# Side-chain swaps in a minibinder against tubulin-specific chaperone A

The binder covered a long, mostly helical surface on tubulin-specific chaperone A from Coemansia. Aromatic and aliphatic side chains ran along it, flanked by charged ones, and the 67-residue minibinder laid two helices against them.

Target sequence: MRAESFECAVASQTMQQFKRQTEIDSLNEQTTGLQQKIRSSQNRQAKLRALLEDRRKAAPIEEQKAREWERNAQVVSQKSNEYRERLAELQSAVKESGAEERGLDYDQLKELDTRVEELRAAVDKKQNIYKGYEALPPDISLAYVKLEEAKVKLEQLRAECEHAVDAAFSTRK

Starting binder: MRRLLREIERLRREVSRELRATERQAREAGRSPRRLRREFARLARDLRAILRGIDRLERVVKRMIRA

Backbone model:
């Protein structure tokens, strides 16, 4: 009874020591893991603080430029109104001078000018179409191949532009 | 009539200068809010419309001079 009791007591104490050491090891691992998470969080916070400081320094400069641009827009708007008034005054003066000095009907001449410019634009449009054909190779088969290659390249460029736009919107977040 | 033509040419030069400056500001405002970019683009369209009116007036005056 005493020998068996002594061996049971030693076994029990050894098991308790093993359990305590296992708990200490687990706590140390958890502490190390938490310390790594704290360091990682501190590094992210430092990066965010640096970004916020950069934007804090840039904001007053950006605001000053925005105010300058707003002032410039107001000046241009005022000048645009003044130019419209000066144009209207010159139109009236031309109409009056044409009637007095030349006996010419300003409105008729204005209508004729509009018609001439419409015809000139139509001619230019047709000439640009013919110039496009002149740039093509004489061989019709080669021209079809070049046209198909241009279509493929255009679609590739369109797709690349769409990708760049999507990427830009994704990084803005 | 020649005096009027000189005044038209003077106005053309002034508006052309302002248009080029406005277009430059529209490009430089790329970091600005979209509202400011749109405002400069609108102002540039206005100045182009004025230039078209000046061009038409100049053509009418030149025809009056030739008649």
């Amino acid at each position: 009874m005493r020998a068996e009791s002594f061996e049971c007591a030693v076994a029990s104490q050894t098991m308790q020591q093993f359990k305590r050491q296992t708990e200490i090891d687990s706590l140390n691992e958890q502490t190390t893991g938490l310390q790594q998470k704290i360091r990682s969080s501190q590094n992210r916070q430092a990066k965010l603080r640096a970004l916020l400081e950069d934007r804090r320094k840039a904001a007053p400069i950006e605001e000053q430029k925005a105010r300058e641009w707003e002032r410039n827009a107001q000046v241009v708007s005022q000048k645009s109104n003044e130019y419209r008034e000066r144009l209207a005054e010159l139109q009236s003066a031309v109409k009056e001078s044409g009637a007095e000095e030349r006996g010419l009907d300003y409105d008729q001449l204005k209508e004729l000018d509009t018609r001439v410019e419409e015809l000139r634009a139509a001619v230019d449009k047709k000439q640009n179409i013919y110039k496009g054909y002149e740039a093509l190779p004489p061989d019709i088969s080669l021209a079809y191949v070049k046209l198909e290659e241009a279509k493929v390249k255009l679609e590739q460029l369109r797709a690349e532009c769409e990708h760049a736009v999507d990427a830009a919107f994704s990084t803005r977040k | 009539m020649r005096r009027l033509l000189r005044e038209i040419e003077r106005l053309r030069r002034e508006v052309s200068r302002e248009l080029r400056a406005t277009e430059r500001q529209a490009r430089e405002a790329g970091r600005s809010p979209r509202r400011l970019r749109r405002e400069f683009a609108r102002l540039a369209r206005d100045l182009r419309a004025i230039l078209r009116g000046i061009d038409r007036l100049e053509r009418v005056v030149k025809r009056m001079i030739r008649a």

Every structure, gain and loss described here was estimated by computation rather than measured. Each round applied one or more swaps to the template, meaning the best design up to that point. Swaps always refer to binder residues.

## Round 1: E7L/R31P/L36I

Following E7L/R31P/L36I, the complex showed severely impaired predicted binding. In helix 1, E7 had touched the target's L90, while R31 had no steady partner. In helix 2, L36 had met the target's A66 and W69. The variant could not be placed reliably. Proline may have disrupted the helix, but its effect was not isolated.

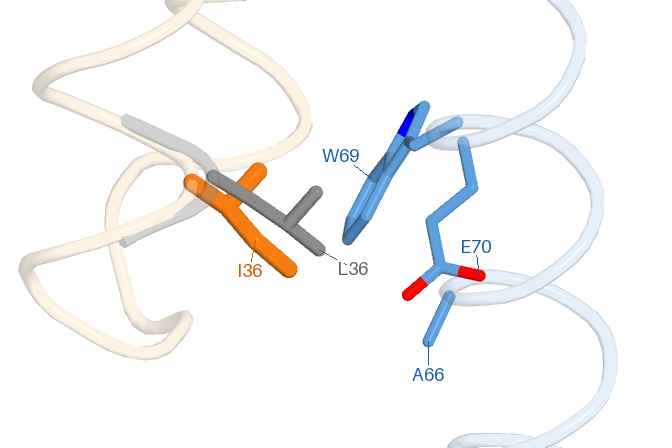
L36I overlaid on the earlier pose near target A66, W69 and E70, with the old side chain gray, the new one orange and target residues blue. Only one of the repeated predictions is pictured each time, with dashes for its possible hydrogen bonds; the text goes by what most predictions agree on, which may be fewer bonds.

## Round 2: L57I

Relative to the template, L57I seemed to disfavor complex formation in the model. L57, in helix 2, had nestled among the target's L90, Q91, V94 and Y106. No dependable pose emerged for isoleucine, which branches closer to the backbone and perhaps fitted that pocket less well.

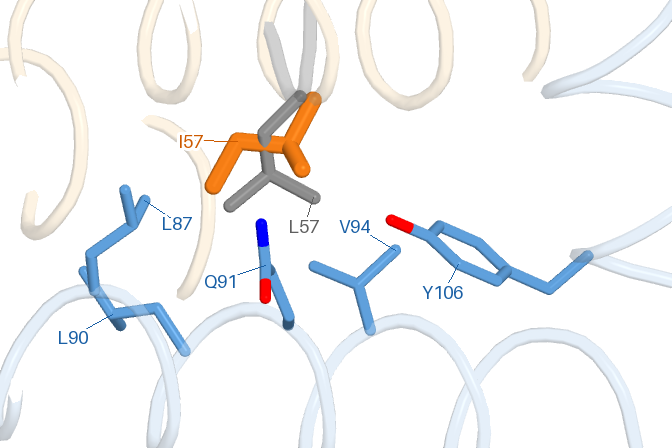
L57I overlaid on the earlier pose, with target L90, Q91, V94 and Y106.

## Round 3: M1Q/R63F

The predicted interaction between the target and the M1Q/R63F variant suffered. The binder's N-terminal M1 had touched the target's S97, and R63 in helix 2 had formed a salt bridge with the target's D113. Phenylalanine could not keep that pairing, but with two swaps and an uncertain pose, the cause stayed open.

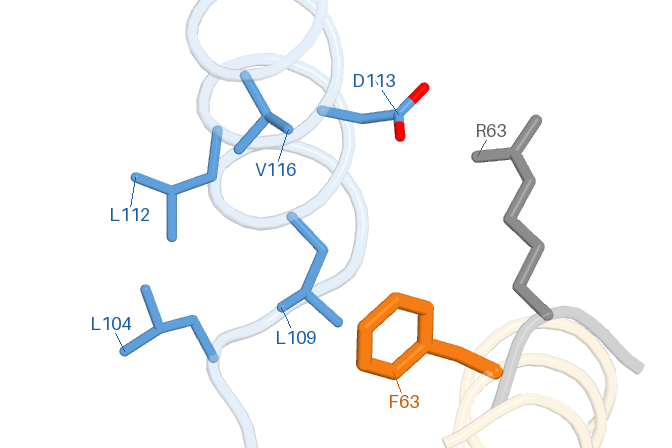
R63F with target L109, L112, D113 and V116.

## Round 4: E14Y

E14Y was likely a major setback for predicted binding. E14, in helix 1, had leaned on the target's Y83 and paired with its R86. The variant's placement was unresolved, but exchanging the carboxylate for a bulky neutral ring plausibly cost a useful salt bridge.

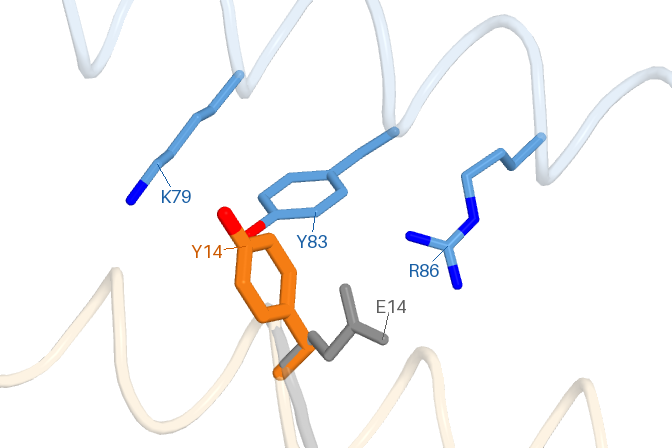
E14Y overlaid on the earlier pose, with target K79, Y83 and R86.

## Round 5: M1L/R35V/R56Y

Following M1L/R35V/R56Y, computed binding fell sharply. M1 had touched the target's S97. In helix 2, R35 had paired with the target's E70, while R56 sat against its like-charged K110. The swaps removed both an attraction and a possible repulsion, and without a trustworthy pose I could not separate their effects.

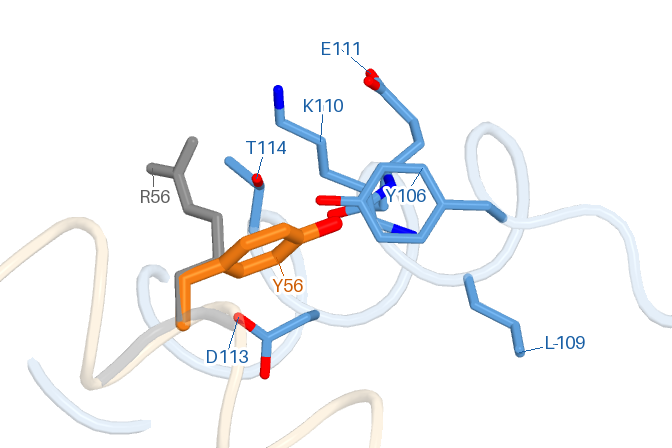
R56Y overlaid on the earlier pose, with target K110, D113 and T114.

## Round 6: I8V/Q25L/V60I

Against the template, I8V/Q25L/V60I appeared to strongly disfavor the modelled complex. In helix 1, I8 had only grazed the target's L90 and V94, and Q25 had met its N72. V60, in helix 2, had contacted the target's Y106 and L109. The variant found no settled position, and the old contacts did not explain so large a loss.

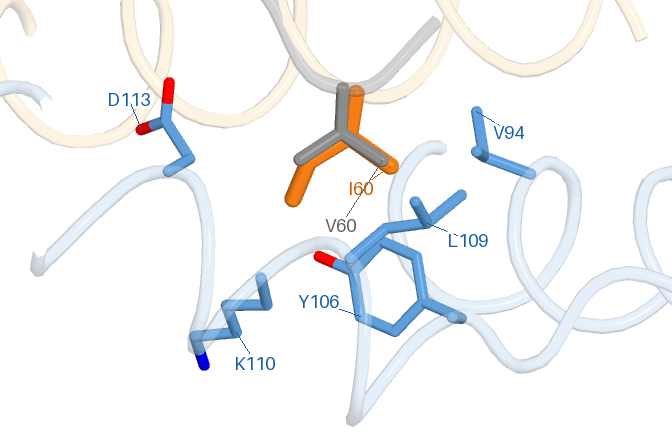
V60I overlaid on the earlier pose, with target Y106, L109 and K110.

## Round 7: V15Y/M64W

The modelled interaction with the V15Y/M64W variant suffered badly. V15, in helix 1, had rested on the target's Y83. M64, in helix 2, had reached among the target's V94, G98, L104, Y106 and L109. Either large ring might have crowded the interface, although the pose was too uncertain to tell.

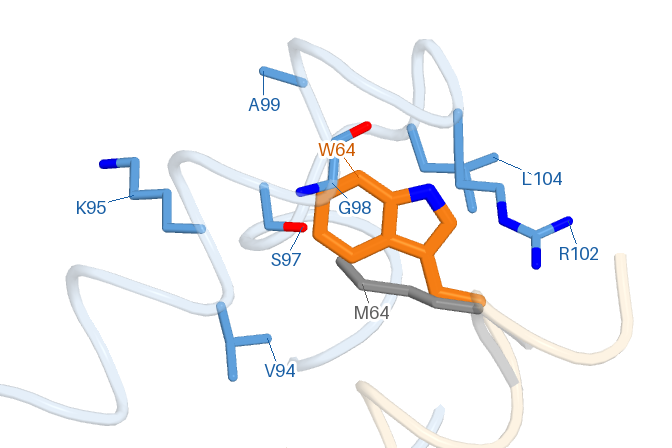
M64W overlaid on the earlier pose, with target V94, G98 and L104.

## Round 8: M1L/L11D/I50Y

M1L/L11D/I50Y was predicted to be a large setback. M1 had met the target's S97, L11 in helix 1 its Y83, R86 and L87, and I50 in helix 2 its S80, Y83 and R84. No reliable arrangement emerged. Burying an aspartate or squeezing in a tyrosine could each have been costly.

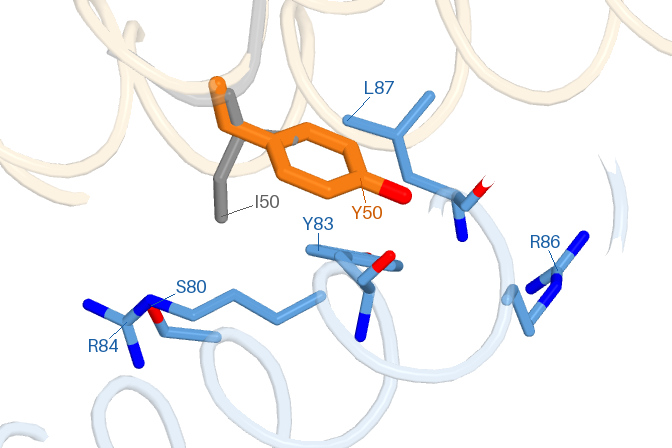
I50Y overlaid on the earlier pose, with target S80, Y83 and R84.

## Round 9: R59E

Following R59E, the complex showed greatly weakened predicted binding. R59, in helix 2, had made salt bridges to the target's D113 and E117. The new pose was unreliable, but reversing the charge presumably turned attraction into repulsion.

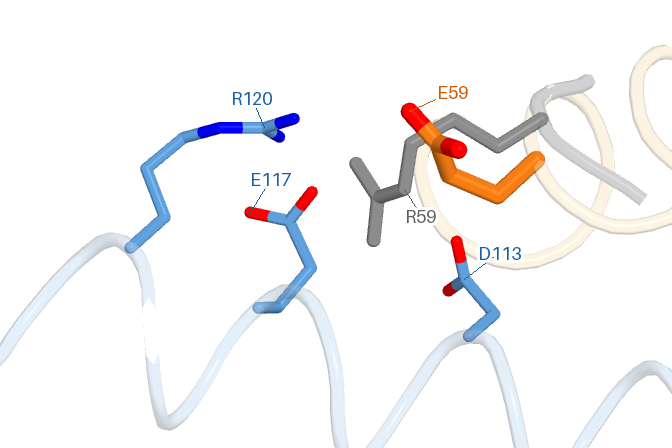
R59E overlaid on the earlier pose, with target D113, E117 and R120.

## Round 10: I54K

Compared with the template, I54K seemed to heavily disfavor the computed complex. I54, in helix 2, had lain against the target's L87. The variant could not be positioned with confidence. Lysine probably brought an unwelcome charge into hydrophobic surroundings.

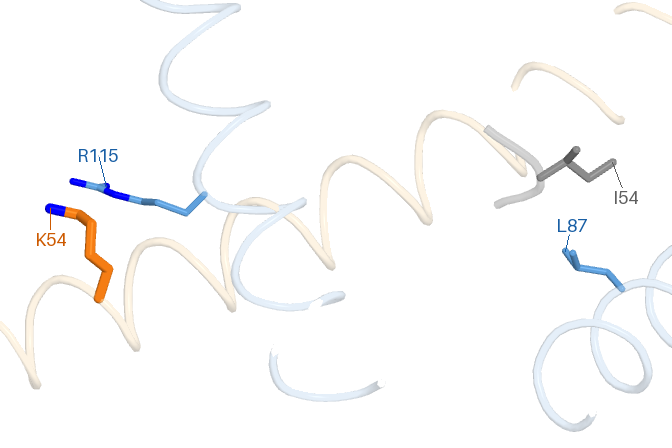
I54K overlaid on the earlier pose, with target L87 and R115.

## Round 11: L11I/I54M/V61E

The expected interaction with the L11I/I54M/V61E variant suffered greatly. L11 and I54 had both touched the target's L87, and V61 in helix 2 had met its V94. A glutamate facing valine was one plausible problem, but the unresolved pose and accompanying swaps left that unproven.

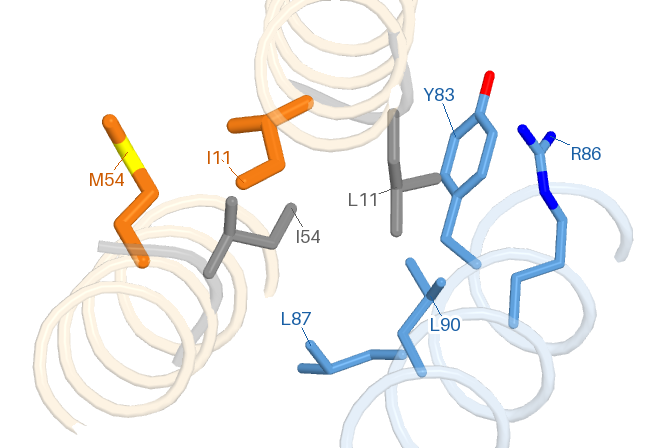
L11I and I54M overlaid on the earlier pose, with target Y83, R86, L87 and L90.

## Round 12: S32A/L47I/R59E

S32A/L47I/R59E was likely a setback for modelled binding. S32, in the binder's loop, had touched the target's W69, and L47 in helix 2 its S80 and Y83. R59E again removed the partner of the target's D113 and E117. The loss was milder than with R59E alone, though with neither pose dependable, contacts could not say why.

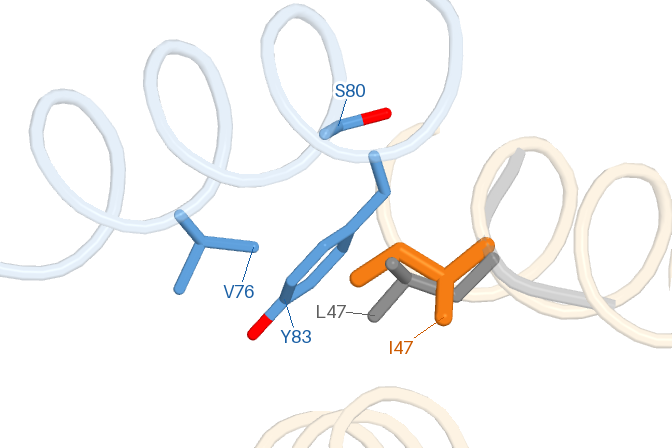
L47I overlaid on the earlier pose, with target V76, S80 and Y83.

## Round 13: L57Y

Following L57Y, predicted binding was badly impaired, and the variant's placement was uncertain. Tyrosine may have been too large and polar for the pocket that L57 had occupied between the target's L90, Q91, V94 and Y106. Together with L57I, this suggested a preference for leucine's particular shape.

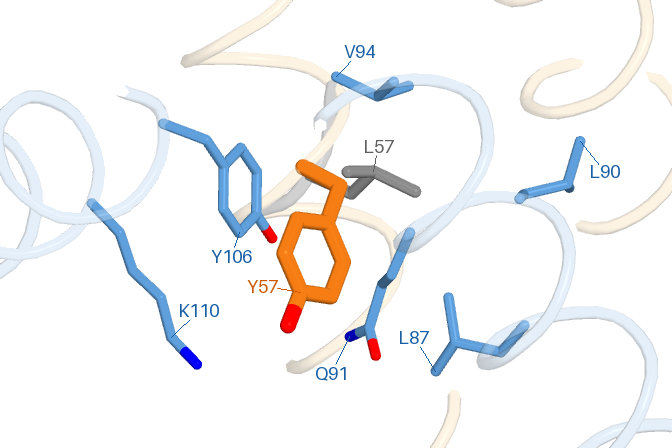
L57Y overlaid on the earlier pose, with target L90, Q91, V94 and Y106.

## Round 14: L11M/M64Y

Relative to the template, L11M/M64Y seemed to strongly disfavor binding in the model. L11 had sat by the target's Y83 and L87, and M64 in the hollow around its V94, L104 and Y106. No firm pose emerged. As in round 7, a rigid ring may have fitted poorly in place of flexible M64, though neither round tested that alone.

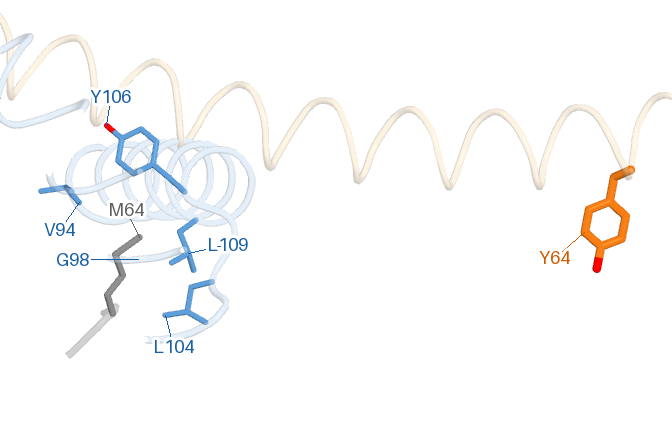
M64Y overlaid on the earlier pose, with target V94, L104, Y106 and L109.

## Round 15: R63M

The predicted interaction with the R63M variant benefited greatly. Methionine gave up arginine's salt bridge to the target's D113, but still touched that residue and also reached its L109. A flexible nonpolar chain apparently suited this spot better than a charge. Phenylalanine had not helped in round 3, possibly because of its shape or the accompanying M1Q. R63M entered the template.

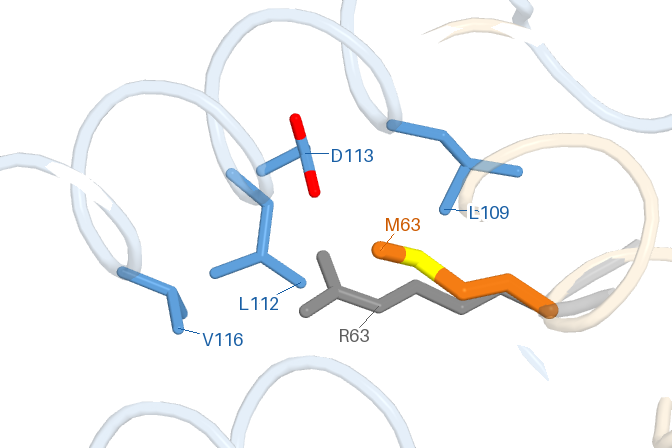
R63M with target L109, L112, D113 and V116.

## Round 16: L11F/E18L

L11F/E18L was likely an improvement in predicted binding. F11 kept leucine's contacts with the target's Y83, R86 and L87 and added L90. Also in helix 1, L18 lost glutamate's salt bridge to the target's K79 but lay against its V76, K79 and Y83.

Elsewhere, the binder's E14 gained a hydrogen bond to the target's Y83, while Q25 and I54 lost touch with the target's N72 and L87, respectively. Fuller hydrophobic coverage may have outweighed these losses, though neither swap was isolated. Both were carried forward.

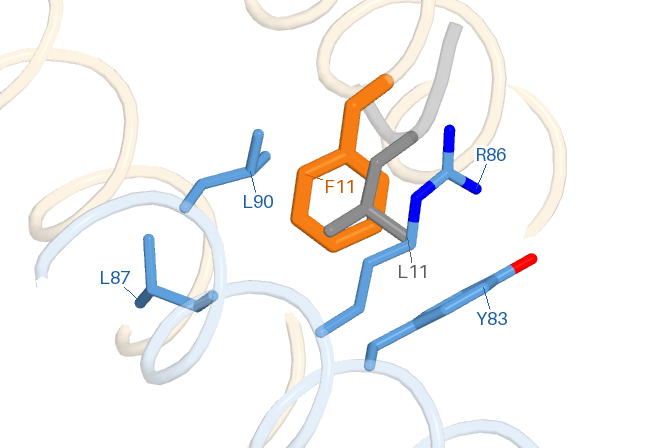
L11F with target Y83, R86, L87 and L90.

## Round 17: L36M/R56Q/V60I

Following L36M/R56Q/V60I, the complex showed improved computed binding. M36 kept leucine's contact with the target's W69 and added E70. Q56 still touched the target's K110, now without the like charge, and hydrogen-bonded to its D113 and T114. I60 extended valine's contacts with the target's Y106 and L109 to include K110. The backbone of the binder's A67 also gained a hydrogen bond to the target's R102.

Relieved repulsion and closer packing were both plausible contributors. V60I had also appeared in round 6's loss, so it earned no separate credit. All three swaps were kept.

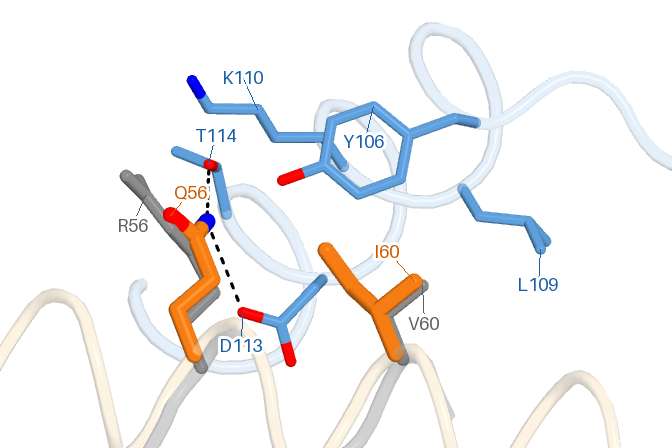
V60I and R56Q with target Y106, L109, K110, D113 and T114.

## The resulting design

The best design overall carried L11F/E18L/L36M/R56Q/V60I/R63M. It was predicted to bind far better than the start, with a confidently modelled interface.

Final binder: MRRLLREIERFRREVSRLLRATERQAREAGRSPRRMRREFARLARDLRAILRGIDQLERIVKMMIRA

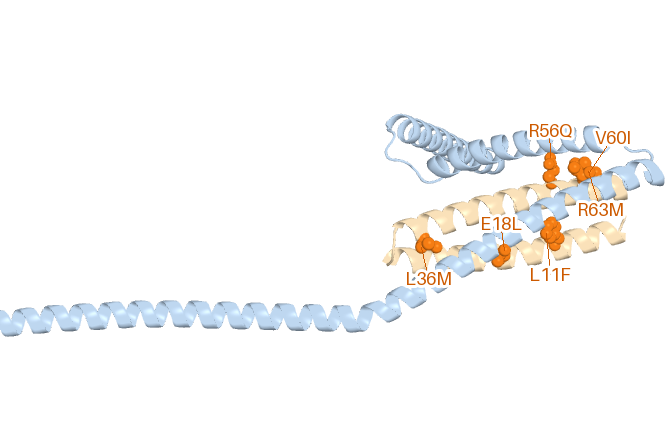
The whole final complex, with the target pale blue, the binder pale orange and side chains that differ from the start as orange spheres.

## What this target wants from a binder

The predictions favored a continuous nonpolar face. Binder F11, V15, L18, L47 and I50 surrounded the target's Y83, while M36, F40 and L43 covered its stretch from W69 to S77. Binder L57, I60, V61 and M64 filled the region around the target's V94, Y106 and L109. Leucine was preferred at 57, and methionine at 63 gave the clearest single gain, although its contact with the target's L109 did not persist in the final model.

Along the edges, the predictions favored an acid at binder position 14 for the target's R86 and a base at 59 for its D113 and E117. Neutral, polar Q56 beside the target's K110 belonged to a favorable combination. Salt bridges were not all equal, since those at binder positions 18 and 63 were dispensable.

The models argued against tyrosine at binder positions 14 and 57, isoleucine at 57, lysine at 54 and charge reversal at 59. Large rings at 15, 50 or 64, acids at 11 or 61, and proline at 31 also looked risky, but appeared only alongside other swaps.